Researcher: The target is ribosomal protein S18-alanine N-acetyltransferase from an unclassified member of the Acidobacteriota: MKPLKERKAEPSAMRFREYEPGDFSRLCELDRICFPSAMAYDPEEIAAALLQPRAFCVVAEQDDQVVGFILLDYRRSVGHITTIDLHPDYRRRGLGGHLMEMGEQRLLKRGVRRVVLEVAVGNDPAIAFYQGRGFARQRLLRHYYRDGSDAYLMEKSL

The starting design is a 94-residue minibinder: SEAEKIKEEAKETKKKLVEKLKKKGLPPKDEADDDEDEDSPRAKRRDAIYRKLDETLANAMDRFDEGNDEALSKFIYYAQGFINDEKAFETFIN

Modelled complex:
């Protein structure tokens, strides 16, 4: 419970904006915070994803610090979520849903009709989040991660 | 033409990034020391960087030729981020 008489300065409102190149190091840091090393992307993988011609990345920022992001790309009518990361201290505040909505709106404007992603079979919180957003499991991807663990391919119609 | 100019600018931007990689001791495989262990984590990281860079430019060229007018300018803008920002560059190679 917060003390009534000793209030910290109110945090600035959460700001959502396009990725800027200055964000790169922070995105890599967030990914290593959000995922174990077997599943986290190496910096060159994140760079390659960002550099894709039809990729876009929305960042969530508070107090001049990026605290989450969604990185997507698309080809023809199919979109792919490379990752959606949220710093653990910022979870359960609807921010993941908000990032997802903004990503989906961008995909809709580009004529995308289906969105796919991969999620570790043991990541029950993420699976529940995606199911709550209308994703369904489609396939098991065996030995998808560096440690040999499996992923689900999940899909949503837009 | 404007299409030829932006393609040349994208190639030049890649060349500048490659020059920066070489200055940091990460030359492409065909310029690396023949005695280098190709299975070392450092050699694998270097090879991945060059492969990803080549693939990304090639894909941007293809998407541009297919009518994505922003594909090459986006490549240029983001790649210049690694050239011009030492923190981003050090993250990129590590």

Where does it sit?

Modeller: On a mostly helical patch of the target, where nonpolar Pro21, Phe24, Ala47, Leu50 and Leu51 are accompanied by charged Glu44 and Arg54. Every structure and binding outcome here is computed rather than measured.

Researcher: Binder Tyr78, in helix 3, rests against target Tyr19, Pro21, Leu50 and Leu51. Judge the Tyr78Lys variant: does predicted binding drop?

Modeller: Yes, it drops steeply, and no reliable bound arrangement emerges. Lysine probably cannot replace the ring's broad contact, and it brings a charge into nonpolar surroundings.

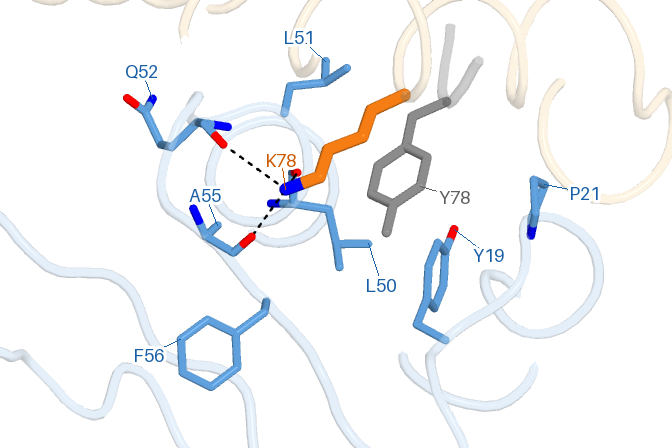
Tyr78Lys near target Tyr19, Pro21, Leu50 and Leu51, with the old side chain gray, the new one orange and target residues blue. These views use one predicted model apiece and draw its polar contacts as dashes; some don't hold up in repeat predictions, and the text doesn't count them.

Researcher: Binder Phe82, a turn further on, touches target Phe24 and Ala47. After Phe82Tyr, how well does it bind?

Modeller: Far less well, the prediction says, and its placement becomes uncertain. The added hydroxyl may lack both room and a hydrogen-bond partner.

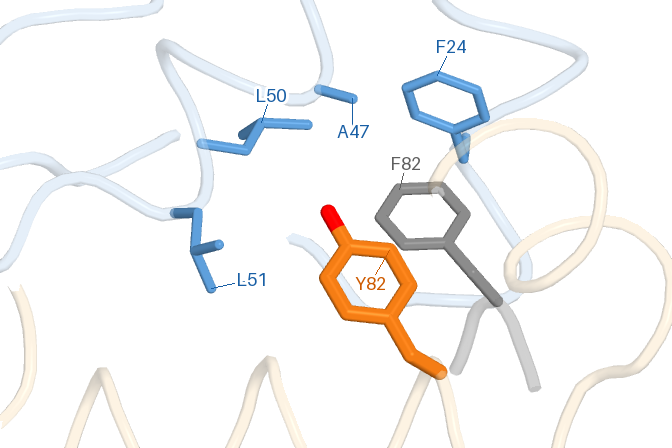
Phe82Tyr with target Phe24, Ala47, Leu50 and Leu51.

Researcher: Neighbouring binder Gly81 just grazes target Pro21. Is Gly81Tyr an improvement?

Modeller: No, a large predicted regression, without a dependable complex. A ring probably does not fit where there was no side chain.

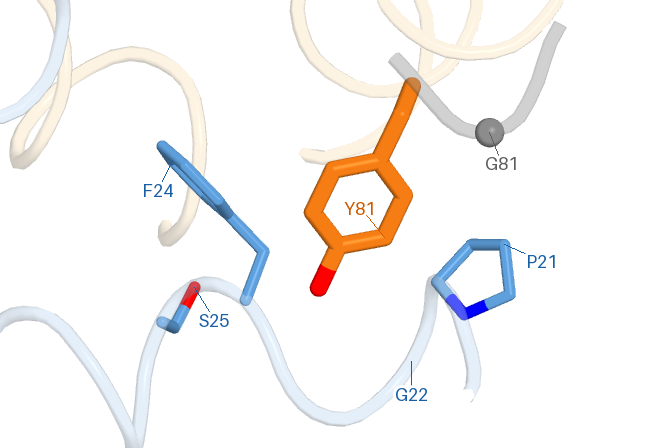
Gly81Tyr with target Pro21, Gly22, Phe24 and Ser25.

Researcher: Binder Ala88, in helix 4, lies against target Phe24. If we swap in Ala88Lys, does the binder hold on any differently?

Modeller: Yes, it is predicted to lose much of its hold, with no clear docking position. Lysine's length or charge could be responsible.

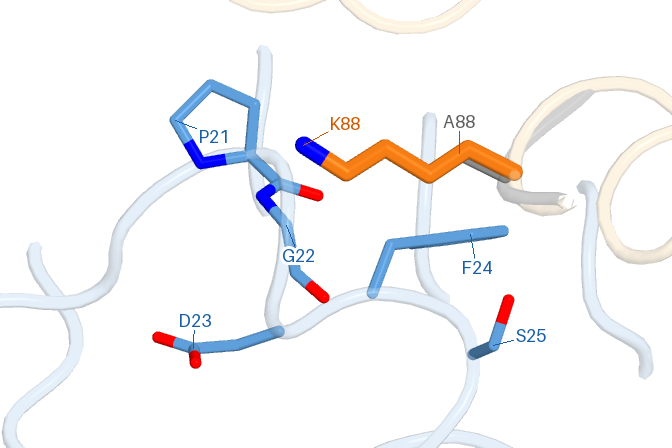
Ala88Lys, overlaid on the baseline pose, near target Pro21, Phe24 and Ser25.

Researcher: How does Ala88Ile, at that same contact with target Phe24, change affinity?

Modeller: It lowers predicted affinity greatly, again leaving the placement unresolved. Isoleucine is uncharged, so size is the likelier shared problem.

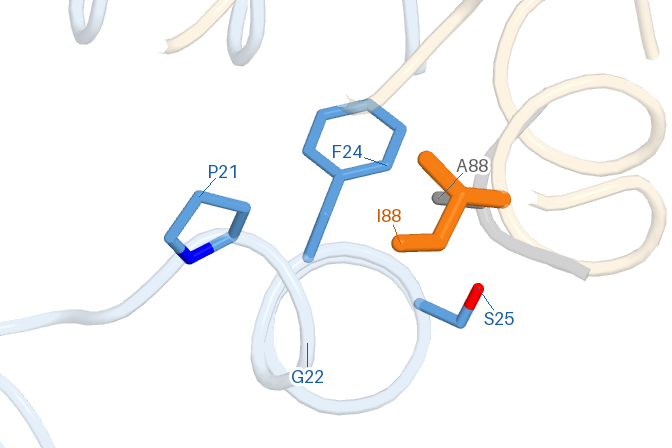
Ala88Ile with target Pro21, Gly22, Phe24 and Ser25.

Researcher: Binder Arg45, in helix 2, forms a salt bridge with target Glu44. Is Arg45Lys predicted to bind more strongly?

Modeller: Yes, it appears to. Lysine keeps the bridge and also lies against target Glu44, while binder Thr56 gains contact with target Ala48. The slimmer charged tip may let the helix settle closer. Arg45Lys joins the baseline, the best design so far, against which each variant is compared.

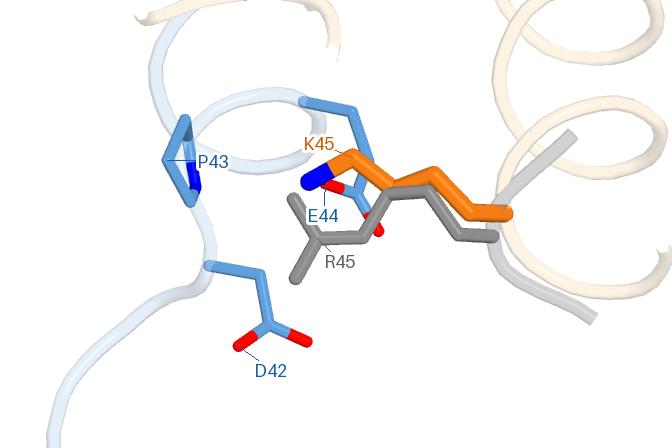
Arg45Lys with target Asp42, Pro43 and Glu44.

Researcher: Binder Lys15, in helix 1, has no lasting contact with the target. Judge Lys15Glu: does predicted binding drop?

Modeller: No, it holds about steady. Glutamate finds no consistent partner on the target either, which probably explains why reversing the charge matters little. The baseline keeps lysine.

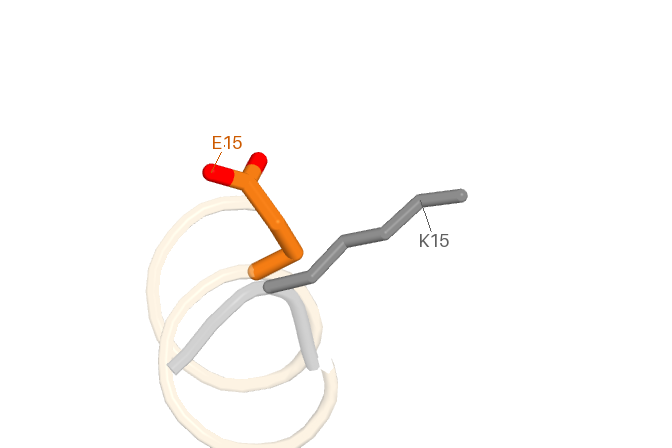
Lys15Glu, with no target residue near enough to draw.

Researcher: Binder Ala79, in helix 3, only brushes target Leu51. After Ala79Arg, how well does it bind?

Modeller: It is expected to bind far less well, and no trustworthy pose emerges. Arginine may crowd the interface or the binder's own helices, though so faint a contact cannot settle that.

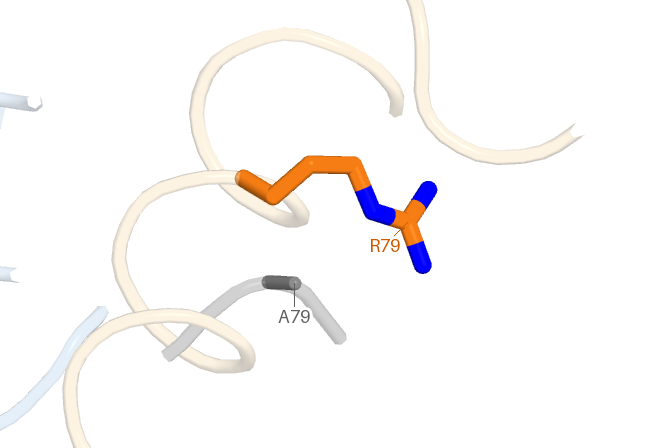
Ala79Arg, overlaid on the baseline pose, with no target residue near enough to draw.

Researcher: In this baseline, binder Ala88 only skims target Phe24 and Ser25. Does Ala88Tyr improve binding?

Modeller: No, it is a severe computed regression, with the docking left in doubt. A light contact apparently does not mean there is room for a ring.

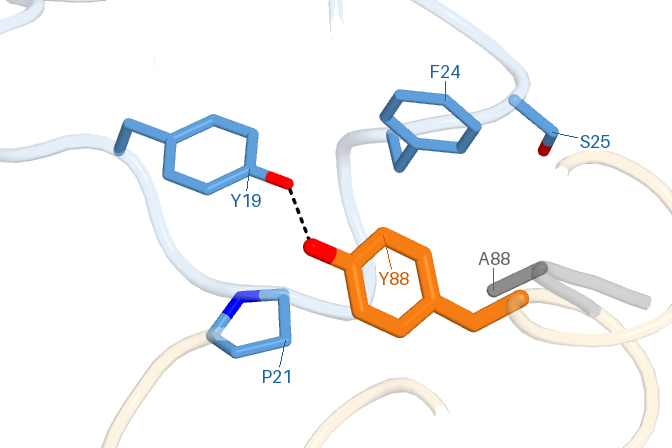
Ala88Tyr with target Tyr19, Pro21, Phe24 and Ser25.

Researcher: Binder Ile49, in helix 2, leans on target Glu44. With Ile49Val swapped in, does the hold change?

Modeller: Yes, the modelled hold weakens sharply, and the binder has no definite position. Valine is just one carbon smaller, so a precise fit may matter, but the contacts do not explain so large a loss.

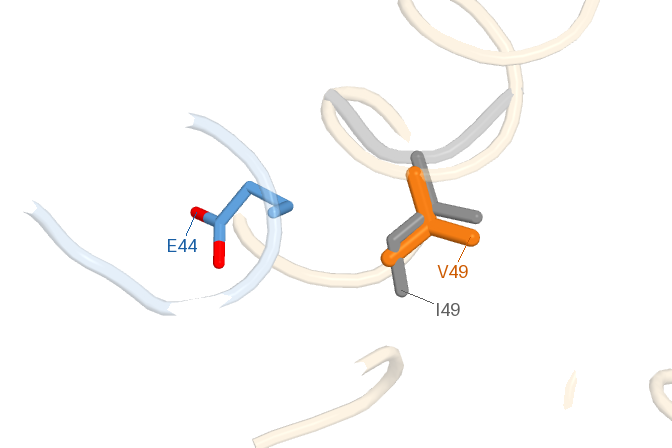
Ile49Val, overlaid on the baseline pose, beside target Glu44.

Researcher: Binder Lys45 lies against target Glu44 and pairs with its charge. How does Lys45Asn change affinity?

Modeller: Predicted affinity falls a long way, with no convincing complex. Short, neutral asparagine cannot make the salt bridge that arginine and lysine both provide, which is the likely cause.

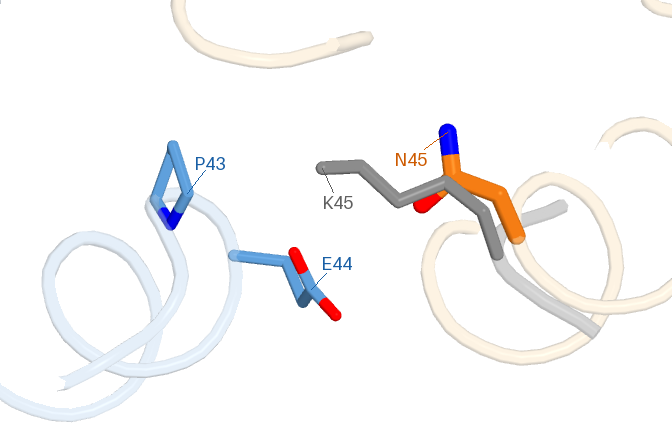
Lys45Asn with target Pro43 and Glu44.

Researcher: Back at binder Ala88, lightly touching target Phe24 and Ser25, is Ala88Leu predicted to bind more strongly?

Modeller: No, it appears to bind far more weakly and cannot be placed reliably. Lysine, isoleucine, tyrosine and leucine differ in chemistry but are all bigger than alanine, suggesting a tight space.

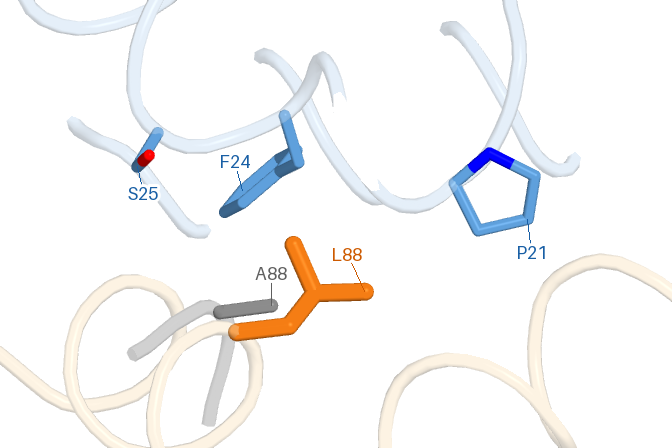
Ala88Leu with target Pro21, Phe24 and Ser25.

Researcher: Binder Thr91, in helix 4, nestles against target Phe24, Ser25, Cys28 and Pro43, and hydrogen-bonds to that serine. Judge Thr91Ile: does predicted binding drop?

Modeller: Yes, heavily, and the bound arrangement becomes unclear. Isoleucine removes the hydroxyl and adds bulk, and either could spoil the fit.

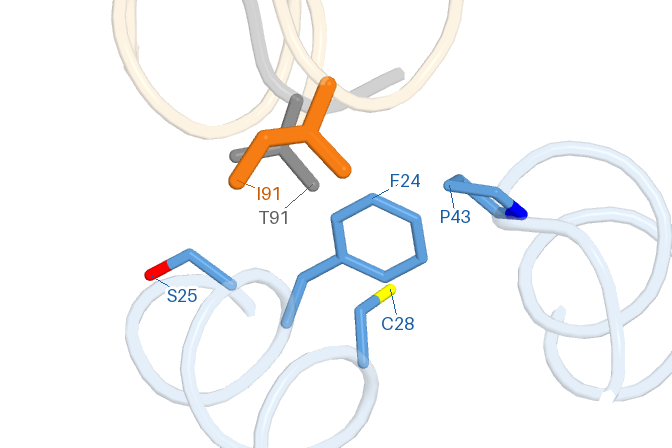
Thr91Ile with target Phe24, Ser25, Cys28 and Pro43.

Researcher: Asn94, in the loop that ends the binder, scarcely reaches target Pro43. After Asn94Tyr, how well does it bind?

Modeller: Less well than before, by the prediction. Tyrosine makes no persistent target contact, and binder Lys52 loses touch with target Glu45. The contacts do not show how these changes are linked.

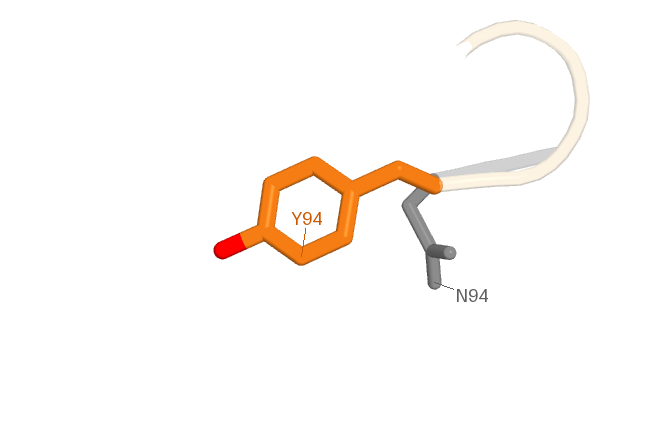
Asn94Tyr, with no target residue near enough to draw.

Researcher: Binder Asn59, in helix 2, hydrogen-bonds to target Gln52 and rests on target Pro53. Is Asn59Gly an improvement?

Modeller: No, a major predicted regression. Glycine loses the hydrogen bond and hardly meets the proline. Binder Thr56 also leaves target Ala48, and binder Lys74 loses its hydrogen bond to the backbone of target Gln52. Binder Glu70 gains a salt bridge to target Arg110, and binder Phe92 reaches target Phe24, but these do not compensate. Glycine probably removes an anchor and may loosen the helix.

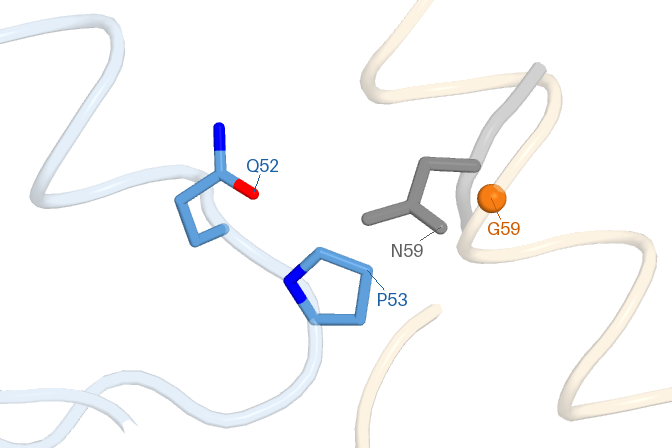
Asn59Gly with target Gln52 and Pro53.

Researcher: Binder Arg63, in helix 2, touches target Pro53 and Arg54, close to the latter's positive charge. If we swap in Arg63Asp, does the binder hold on differently?

Modeller: Yes, it is predicted to hold on far better. Aspartate keeps both contacts and forms a salt bridge with target Arg54, so the gain probably comes from turning repulsion into attraction. Elsewhere, binder Phe92 picks up target Phe24, while binder Tyr78 loses target Leu51. Arg63Asp joins the baseline.

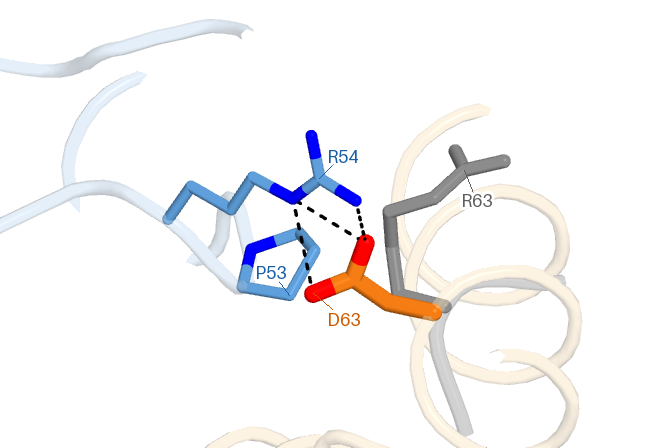
Arg63Asp with target Pro53 and Arg54.

Researcher: Binder Phe92, in helix 4, now contacts target Phe24, Glu44 and Ala47. How does Phe92Leu change affinity?

Modeller: It raises predicted affinity. Leucine touches only target Glu44, but binder Tyr78 regains target Leu51. The smaller side chain may let the neighbouring helix seat better. This mutation is kept too.

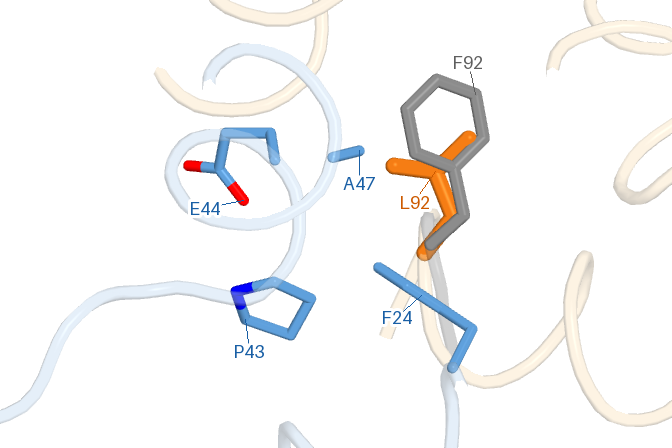
Phe92Leu with target Phe24, Pro43, Glu44 and Ala47.

Researcher: Which design ranks best overall?

Modeller: The one combining Arg45Lys, Arg63Asp and Phe92Leu. Its interface is modelled with confidence, and it is predicted to bind far better than the start: SEAEKIKEEAKETKKKLVEKLKKKGLPPKDEADDDEDEDSPRAKKRDAIYRKLDETLANAMDDFDEGNDEALSKFIYYAQGFINDEKAFETLIN

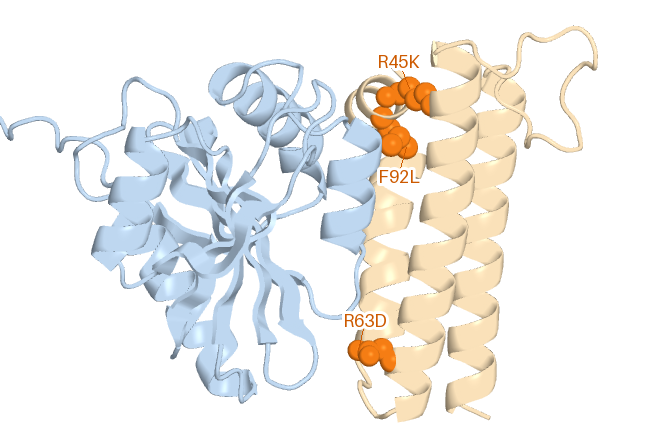
The final complex, with the target pale blue, the binder pale orange and the side chains that differ from the start as orange spheres.

Researcher: What does this target want from a binder?

Modeller: The predictions favor complementary charges along binder helix 2: lysine at 45 for target Glu44, and Asp63, alongside Glu66, for target Arg54. They favor hydrogen bonds from binder Asn59 to target Gln52 and from binder Thr91 to target Ser25. Binder Lys74 also bonds to the target's backbone, though no variant tests it.

Over the nonpolar patch, they favor keeping the binder's aromatic Tyr78 and Phe82. Against target Glu44, they prefer isoleucine to valine at binder position 49, and leucine to phenylalanine at 92. Binder positions 79, 81 and especially 88 fare best when small. The predictions argue against adding bulk there, putting lysine at 78 or tyrosine at 82 or 94, stripping away the polar anchors, or facing target Arg54 with another positive charge.